Reading the interface of a minibinder against a DUF6193 protein

A histidine sits on a loop of our target, offering a ring that can both form hydrogen bonds and lie against nonpolar side chains. The site it belongs to also includes several phenylalanines, a tyrosine, two serines and a lysine. The target is a DUF6193 family natural product biosynthesis protein from Streptomyces goshikiensis, and the binder is a helical miniprotein of 82 residues. Every structure and every change in binding described here comes from a computer prediction, and none from an experiment.

The target sequence: MTHSREFPEMERSAGASAGGLAAVAEKWGVVRSLSSDLVDKDLVEAAYADPVLRTLFPIVSHGSLKFSRCTEFPFSDDVPVIFPDLTGFRVVRLERSGNYSGEIASSPRDAVRLVRAGMPVDCPPAISGSSDRLRPLQR

The starting binder: MNRDDITIEVEDLLIMILVMNMTERELRRKLEKTLREFRRNFDREQMRFLARAIRDLIRELERRGVPRRLIREVRRFLRELE

Co-folded model of the target and the binder:
């Protein structure tokens, strides 16, 4: 699958926030069109339906669904990641200790709820650029 | 795919192994599927970078005390890349 390295360098000079919104919308279009072999379609739609998560930059890897607060690598790592699990989903977050913790969700809706509960406080929409441009947020 | 994508994929493998409580069979199946995807999408230079990243993954799994049976599956995967 082709990733973000294929997108043109449009609108970078016109405005970072405008570029961020366009990049996020484009990436959601790509992710929502992926085959069910690559990611759970109900999960993607549940995440897109959430008004906060839909403003973040979605990334699919190994069937997982990630949400970045920026549109270019290196991506942020402070929003919980949703992995597929035999009984539903596992919502994983990176703790301050450097250890990962995970919780089981039995449905896409529950997975989204767990992501929202584990997100940084006052998480704004994703910005154009890499995580180097992000201010630290309270976890 | 590029090196950034490879880094993301390997970080996800680490997370999955650490928190998913996978059996050897489950890990083997996931790695086999991943190998097919990597072979389809990566050129020779990207595959070399991936192999190096997987060697680093193995050292991290060892440092974290992951069961040897799971590390063995990751070593098998590395041999398939090389």
């Amino acid at each position: 699958m082709t990733h973000s390295r294929e997108f043109p360098e449009m609108e970078r000079s016109a405005g970072a926030s405008a570029g961020g919104l366009a990049a996020v919308a484009e990436k959601w279009g790509v992710v929502r069109s992926l085959s069910s072999d690559l990611v759970d379609k109900d999960l993607v739609e549940a995440a897109y339906a959430d008004p906060v998560l839909r403003t973040l930059f979605p990334i699919v890897s190994h069937g997982s669904l990630k949400f970045s607060r920026c549109t270019e690598f290196p991506f942020s790592d402070d929003v919980p990641v949703i992995f597929p699990d035999l009984t539903g989903f596992r919502v994983v977050r990176l703790e301050r200790s450097g250890n990962y913790s995970g919780e089981i969700a039995s449905s896409p809706r529950d997975a989204v709820r767990l992501v929202r509960a584990g997100m940084p406080v006052d998480c704004p929409p994703a910005i154009s650029g890499s995580s180097d441009r992000l201010r630290p947020l309270q976890r | 795919m590029n090196r950034d994508d490879i880094t993301i994929e390997v970080e996800d493998l680490l997370i999955m192994i650490l928190v998913m409580n996978m059996t050897e069979r489950e890990l083997r199946r996931k790695l086999e599927k991943t190998l097919r995807e990597f072979r389809r999408n990566f050129d020779r230079e990207q595959m070399r970078f991936l192999a190096r990243a997987i060697r680093d993954l193995i050292r991290e799994l060892e440092r974290r005390g992951v069961p040897r049976r799971l590390i063995r599956e990751v070593r098998r995967f590395l041999r398939e890349l090389e």

Helix 1 of the binder supplies most of the starting interface. Its D4, T7 and I8 meet the target loop bearing F73 and F75, while its E9 and L13, along with T34 of helix 2, gather around that histidine, H62. Binder D12 hydrogen bonds to target S61 and S64 and forms a salt bridge with target K66. Farther along, binder I15, M16, L18, V19 and M20 cover a strand surface made of target F83, R90, V92 and Y100. We compare each mutant with the parent, meaning the best design up to that point.

What happens if we make D5S in helix 1 and E37R in helix 2? The pair is predicted to be neutral, so the parent stays. Position 5 has no lasting contact with the target as either residue, and the new arginine only grazes target H62, which E37 did not engage. Binder D12 gains some contact with target S61, evidently too little to matter.

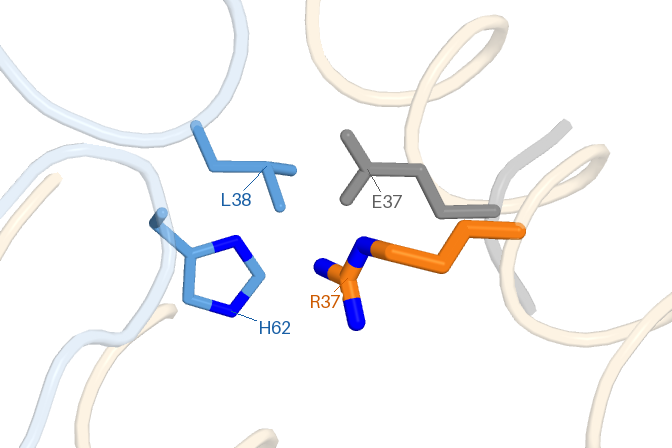
Binder mutation E37R is shown with the old side chain in gray, the new one in orange, and target L38 and H62 in blue. Only one of the repeated predictions is pictured each time, with dashes for its possible hydrogen bonds; the text goes by what most predictions agree on, which may be fewer bonds.

How does L13E, in the middle of helix 1, fare? It comes out behind in the prediction and is dropped. The leucine rests against target H62, whereas the mutant cannot be placed on the target with confidence. We can only infer that a carboxylate, which is costly to take out of water, is a poor substitute for nonpolar surface beside the ring.

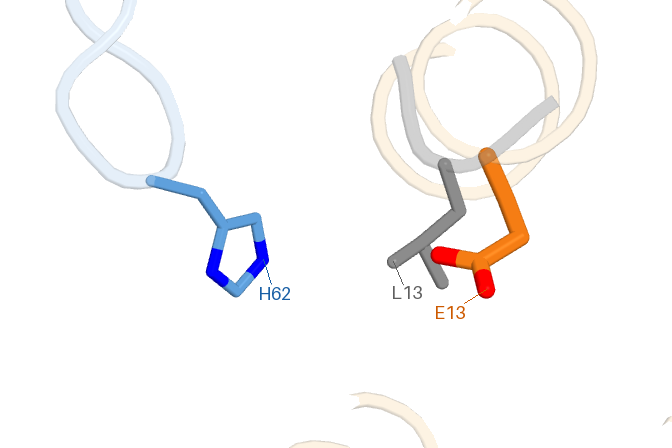
Binder mutation L13E is shown with target H62.

What about N41I in helix 2 together with R64G in helix 3? This is computed to be unfavorable, and we keep the parent. Binder N41 has no regular target contact, R64 just brushes target G98, and the mutant yields no trustworthy arrangement to inspect. Glycine may destabilize helix 3, but the contacts do not explain the loss.

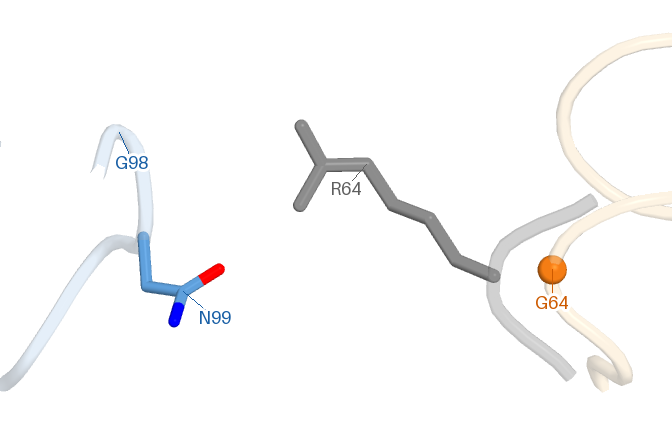
Binder mutation R64G appears with target G98 and N99.

Suppose we change both ends of helix 1, with D4E and M20F? The modelled interaction gets stronger, and this mutant becomes the parent. The partners stay the same: target F73 for position 4, and target F83 and R90 for position 20. A phenyl ring plausibly suits a surface made of another ring and an arginine's flat guanidinium group, although this pair alone cannot tell us which mutation helps.

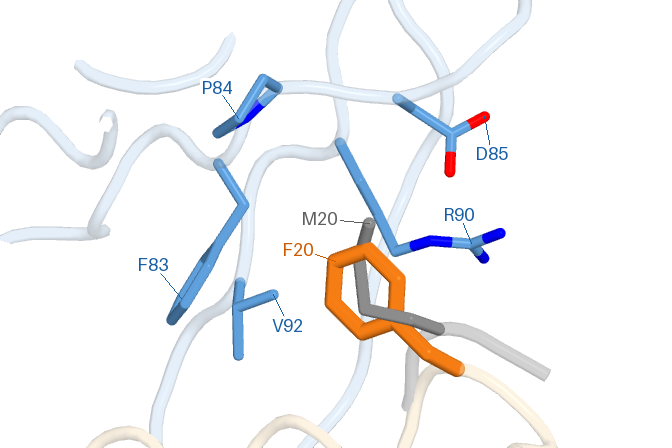
Binder mutation M20F is drawn among target F83, P84, D85, R90 and V92.

What would you expect from F20I, with E37N in helix 2? The combination is predicted to be deleterious and is set aside. Position 37 makes no stable contact before or after. Isoleucine at 20 still meets target F83 but loses R90, which suggests that the shorter, branched side chain cannot span both.

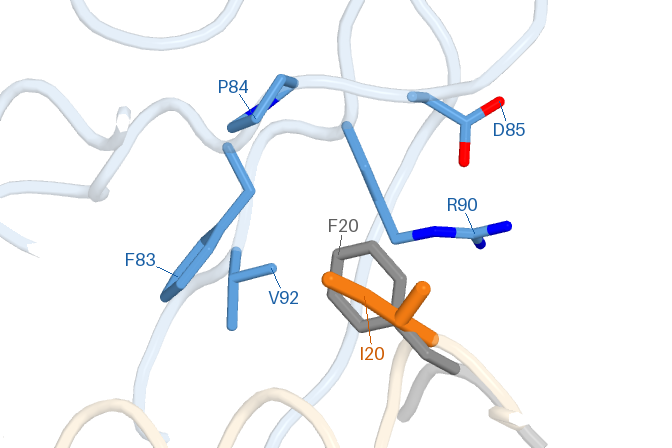
Binder mutation F20I is drawn among target F83, P84, D85, R90 and V92.

How do I8R in helix 1 and K30Q in helix 2 compare with the parent? They come out far behind in the prediction. In the parent, I8 lies against target F75 and K30 only skims target H62, while the mutant has no reliable placement. The arginine is the likelier culprit, since it would put a positive charge at a nonpolar contact near target K66, but that is an inference.

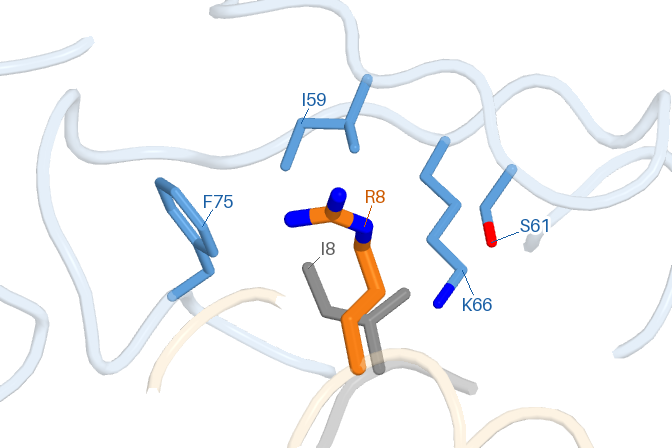
Binder mutation I8R appears with target I59, S61, K66 and F75.

And if we exchange one nonpolar residue for another twice in helix 1, with L14I and V19F? The modelled interaction gets weaker, so neither is kept. Binder V19 touches target V92 in this parent, whereas F19 reaches R90, V92, Y100 and S101. Position 14 goes from no steady contact to a faint one with target Y100, and binder I8 picks up target K66. These gains do not account for the result, and they warn us that touching more of the target need not mean fitting it better.

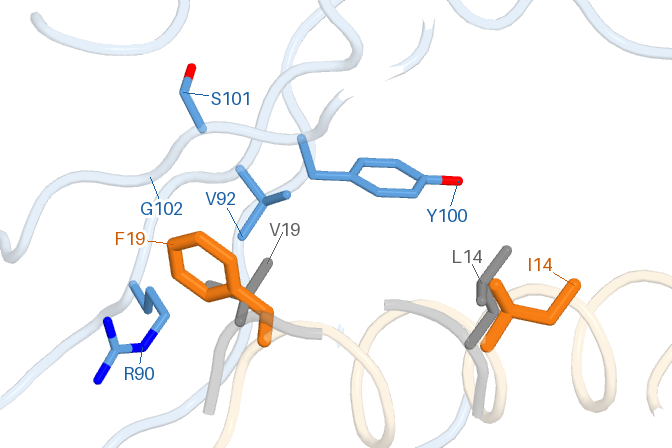
Binder mutations V19F and L14I are shown with target R90, V92, Y100, S101 and G102.

What does T7I, early in helix 1, do on its own? It is predicted to be neutral, and threonine stays. Both side chains lean on target F73. They share a branched shape, so this contact appears to care little whether a hydroxyl is present.

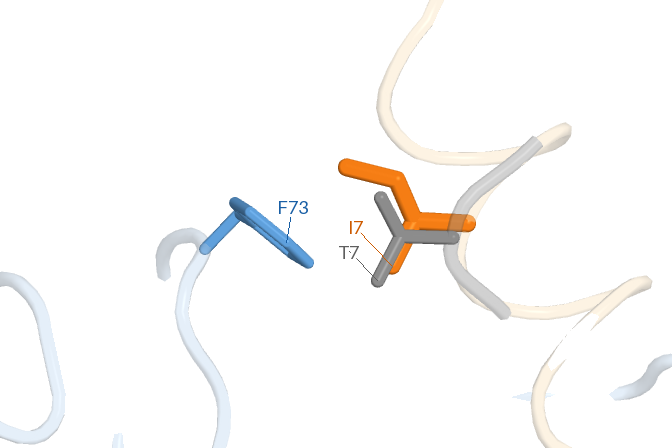
Binder mutation T7I is shown beside target F73.

Where do I8S and D12N, a turn apart on helix 1, leave us? They are computed to be strongly unfavorable and are discarded. Serine gives up the isoleucine's contact with target F75 and scarcely reaches target S61 and K66. Asparagine keeps the contact with target F83 and hydrogen bonds to S61, S64 and K66, but being uncharged it loses the aspartate's salt bridge to that lysine. Binder E11 pairs with the lysine instead, without rescuing the mutant. The lost nonpolar contact, the lost charge or both could be responsible.

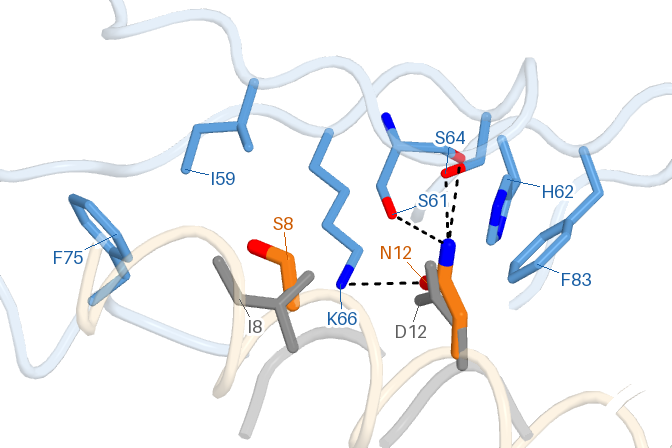
Binder mutations D12N and I8S appear with target residues including S61, S64, K66, F75 and F83.

What follows from two aromatic mutations in helix 1, T7F and L18W? The modelled interaction gets much weaker, and the parent stands. Binder T7 normally meets target F73, and L18 meets target Y100, but the mutant's position on the target is too uncertain to read. One or both rings may be too bulky for these spots.

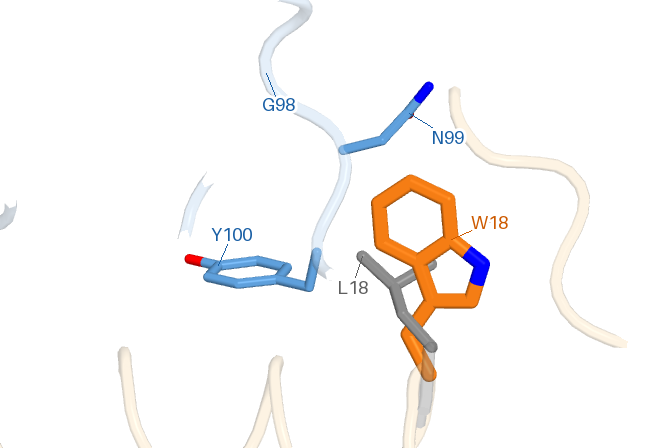
Binder mutation L18W is drawn with target G98, N99 and Y100.

What if we undo an earlier mutation with E4D? The prediction is essentially unchanged, and the parent keeps E4. Either acid sits against target F73. Because this mutant differs from the start only by M20F, we can now infer that the phenylalanine supplies most of the gain that came with D4E and M20F together.

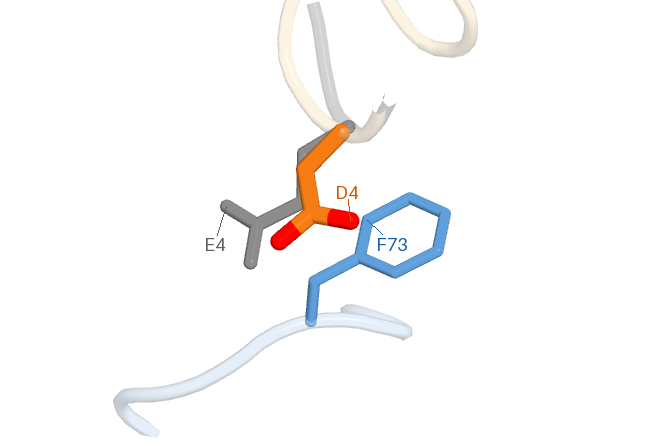
Binder mutation E4D is shown beside target F73.

How about two methionines in helix 1, E9M and L14M? This mutant comes out ahead in the prediction, and both mutations are carried forward. M9 loses the glutamate's hydrogen bond to target H62 but stays against that residue. M14 reaches target Y100, which L14 did not steadily do, and binder I8 adds contact with target K66. Flexible, nonpolar methionines can mold themselves to rings, which may be the reason, though we cannot divide the credit.

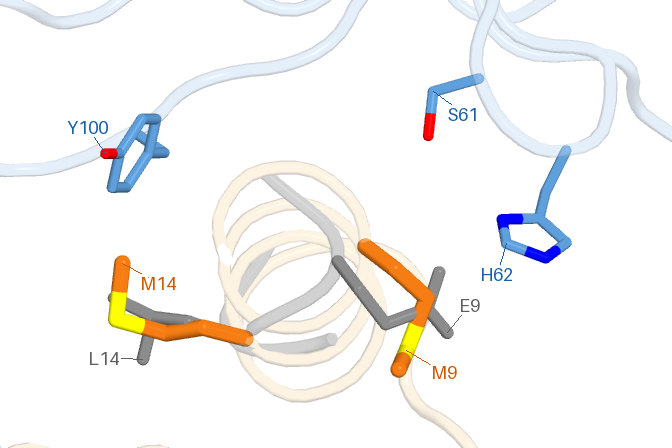
Binder mutations E9M and L14M appear with target S61, H62 and Y100.

On this new parent, what do T7I and L18I do? They are computed to make little difference and are not adopted. Position 7 again holds its contact with target F73. Isoleucine at 18 has only a glancing contact with target Y100, where leucine sat against it, and binder I8 loses target K66. Those two contacts seem to be dispensable here.

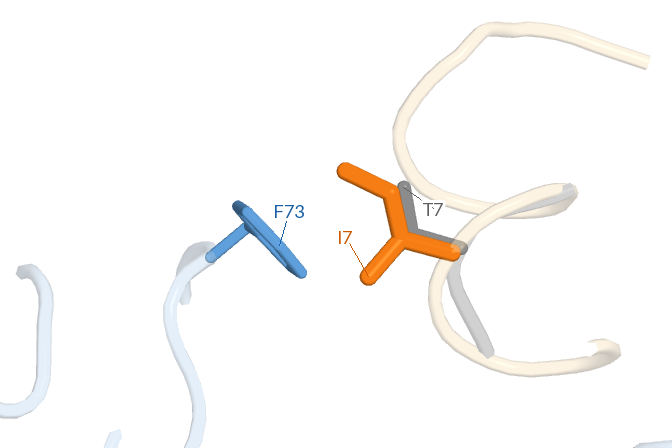
Binder mutation T7I is drawn next to target F73.

What is your guess for T34F, in helix 2? It is predicted to be beneficial and joins the parent. Although T34 touched target H62 in the starting design, it no longer does so consistently by this stage, and the larger phenylalanine reaches the histidine. With a single mutation the credit is clear, and contact between the two rings is the likely explanation.

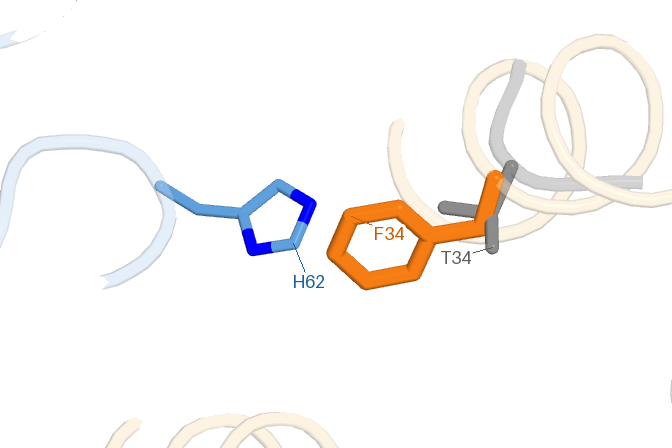
Binder mutation T34F is shown with target H62.

What comes of E4Y and F20L, at opposite ends of helix 1? The pair is predicted to be strongly deleterious, so the parent remains. Tyrosine still meets target F73, leucine still meets target F83 and R90, and binder I8 even gains F73. The contacts therefore offer no explanation. Losing the flat ring at 20 may matter, as may trading an acid for a bulky ring at 4.

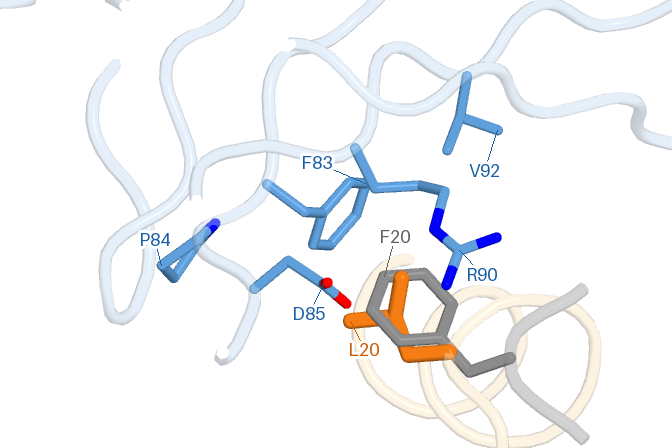
Binder mutation F20L is drawn among target F83, P84, D85, R90 and V92.

How does E4D fare when I8F comes with it? The mutant falls far behind in the prediction and is dropped. Position 4 stays on target F73, while F8 retains the isoleucine's partners, target K66 and F75, and adds target I59. Since E4D alone was neutral in an earlier parent, suspicion falls on I8F. A rigid ring may crowd a space that isoleucine fits.

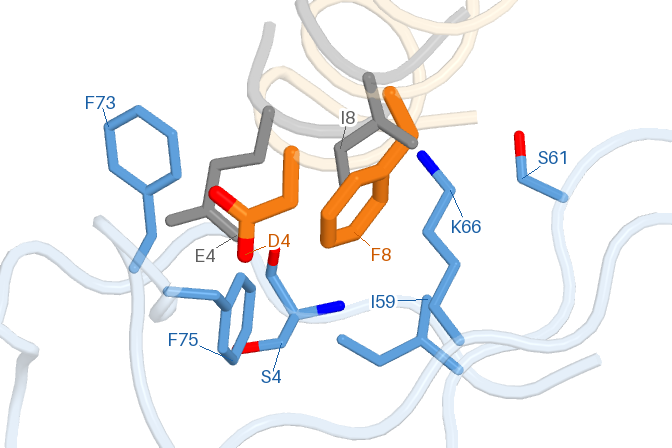
Binder mutations I8F and E4D appear with target residues including I59, K66, F73 and F75.

What do we get from M14S with F20W, both in helix 1? The result is computed to be unfavorable, and neither mutation is retained. Serine abandons the methionine's contact with target Y100. Tryptophan keeps target F83 and R90, adds V92 and hydrogen bonds to D85. Either the loss at 14 outweighs those additions or the larger ring is itself a poorer fit, and this mutant cannot tell us which.

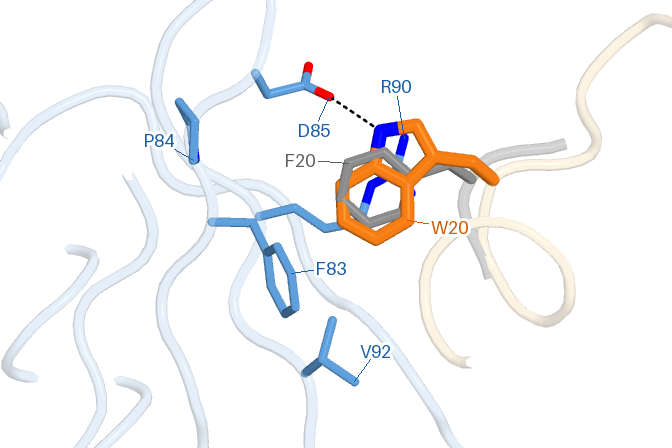
Binder mutation F20W is drawn among target F83, P84, D85, R90 and V92.

The best design overall thus carries D4E, E9M, L14M, M20F and T34F. It comes out far ahead of the start in the prediction, and its interface is modelled with confidence.

Its sequence: MNREDITIMVEDLMIMILVFNMTERELRRKLEKFLREFRRNFDREQMRFLARAIRDLIRELERRGVPRRLIREVRRFLRELE

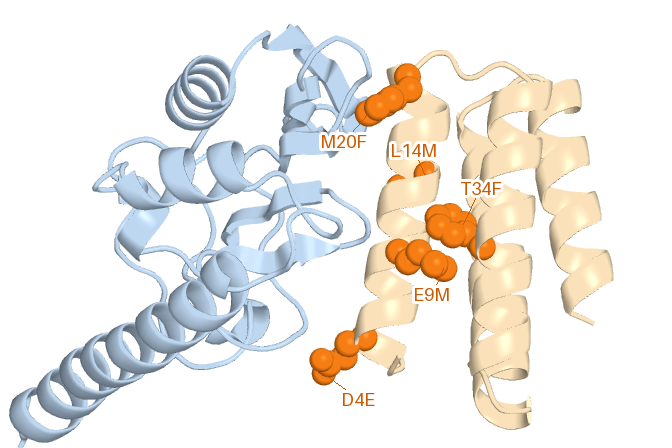
The whole final complex is shown with the target in pale blue, the binder in pale orange, and the side chains that differ from the start as orange spheres.

So what does this target want from a binder? The predictions favor a largely nonpolar helix face with an aspartate at binder position 12, paired with target K66 and hydrogen bonded to target S61 and S64. Beside it they favor isoleucine at 8, against target F75 and K66. Mutants with arginine, serine or phenylalanine there all fall far behind, although each carries a second mutation, and the charge at 12 is never tested alone.

Over the strands, the favored binder has phenylalanine at 20 spanning target F83 and R90, with M14, I15, M16, L18 and V19 covering target F83, V92 and Y100 between them. Around target H62, the predictions favor phenylalanine at binder position 34, in the company of methionine at 9 and leucine at 13. Near target F73 there is some freedom, with either acid accepted at binder position 4 and threonine or isoleucine at 7.

The predictions argue against glutamate at binder position 13. Less firmly, because the evidence comes from paired mutations, they also argue against branched aliphatic residues at 20, serine at 14, glycine at 64, and aromatic bulk at 4, 7, 18 or 19.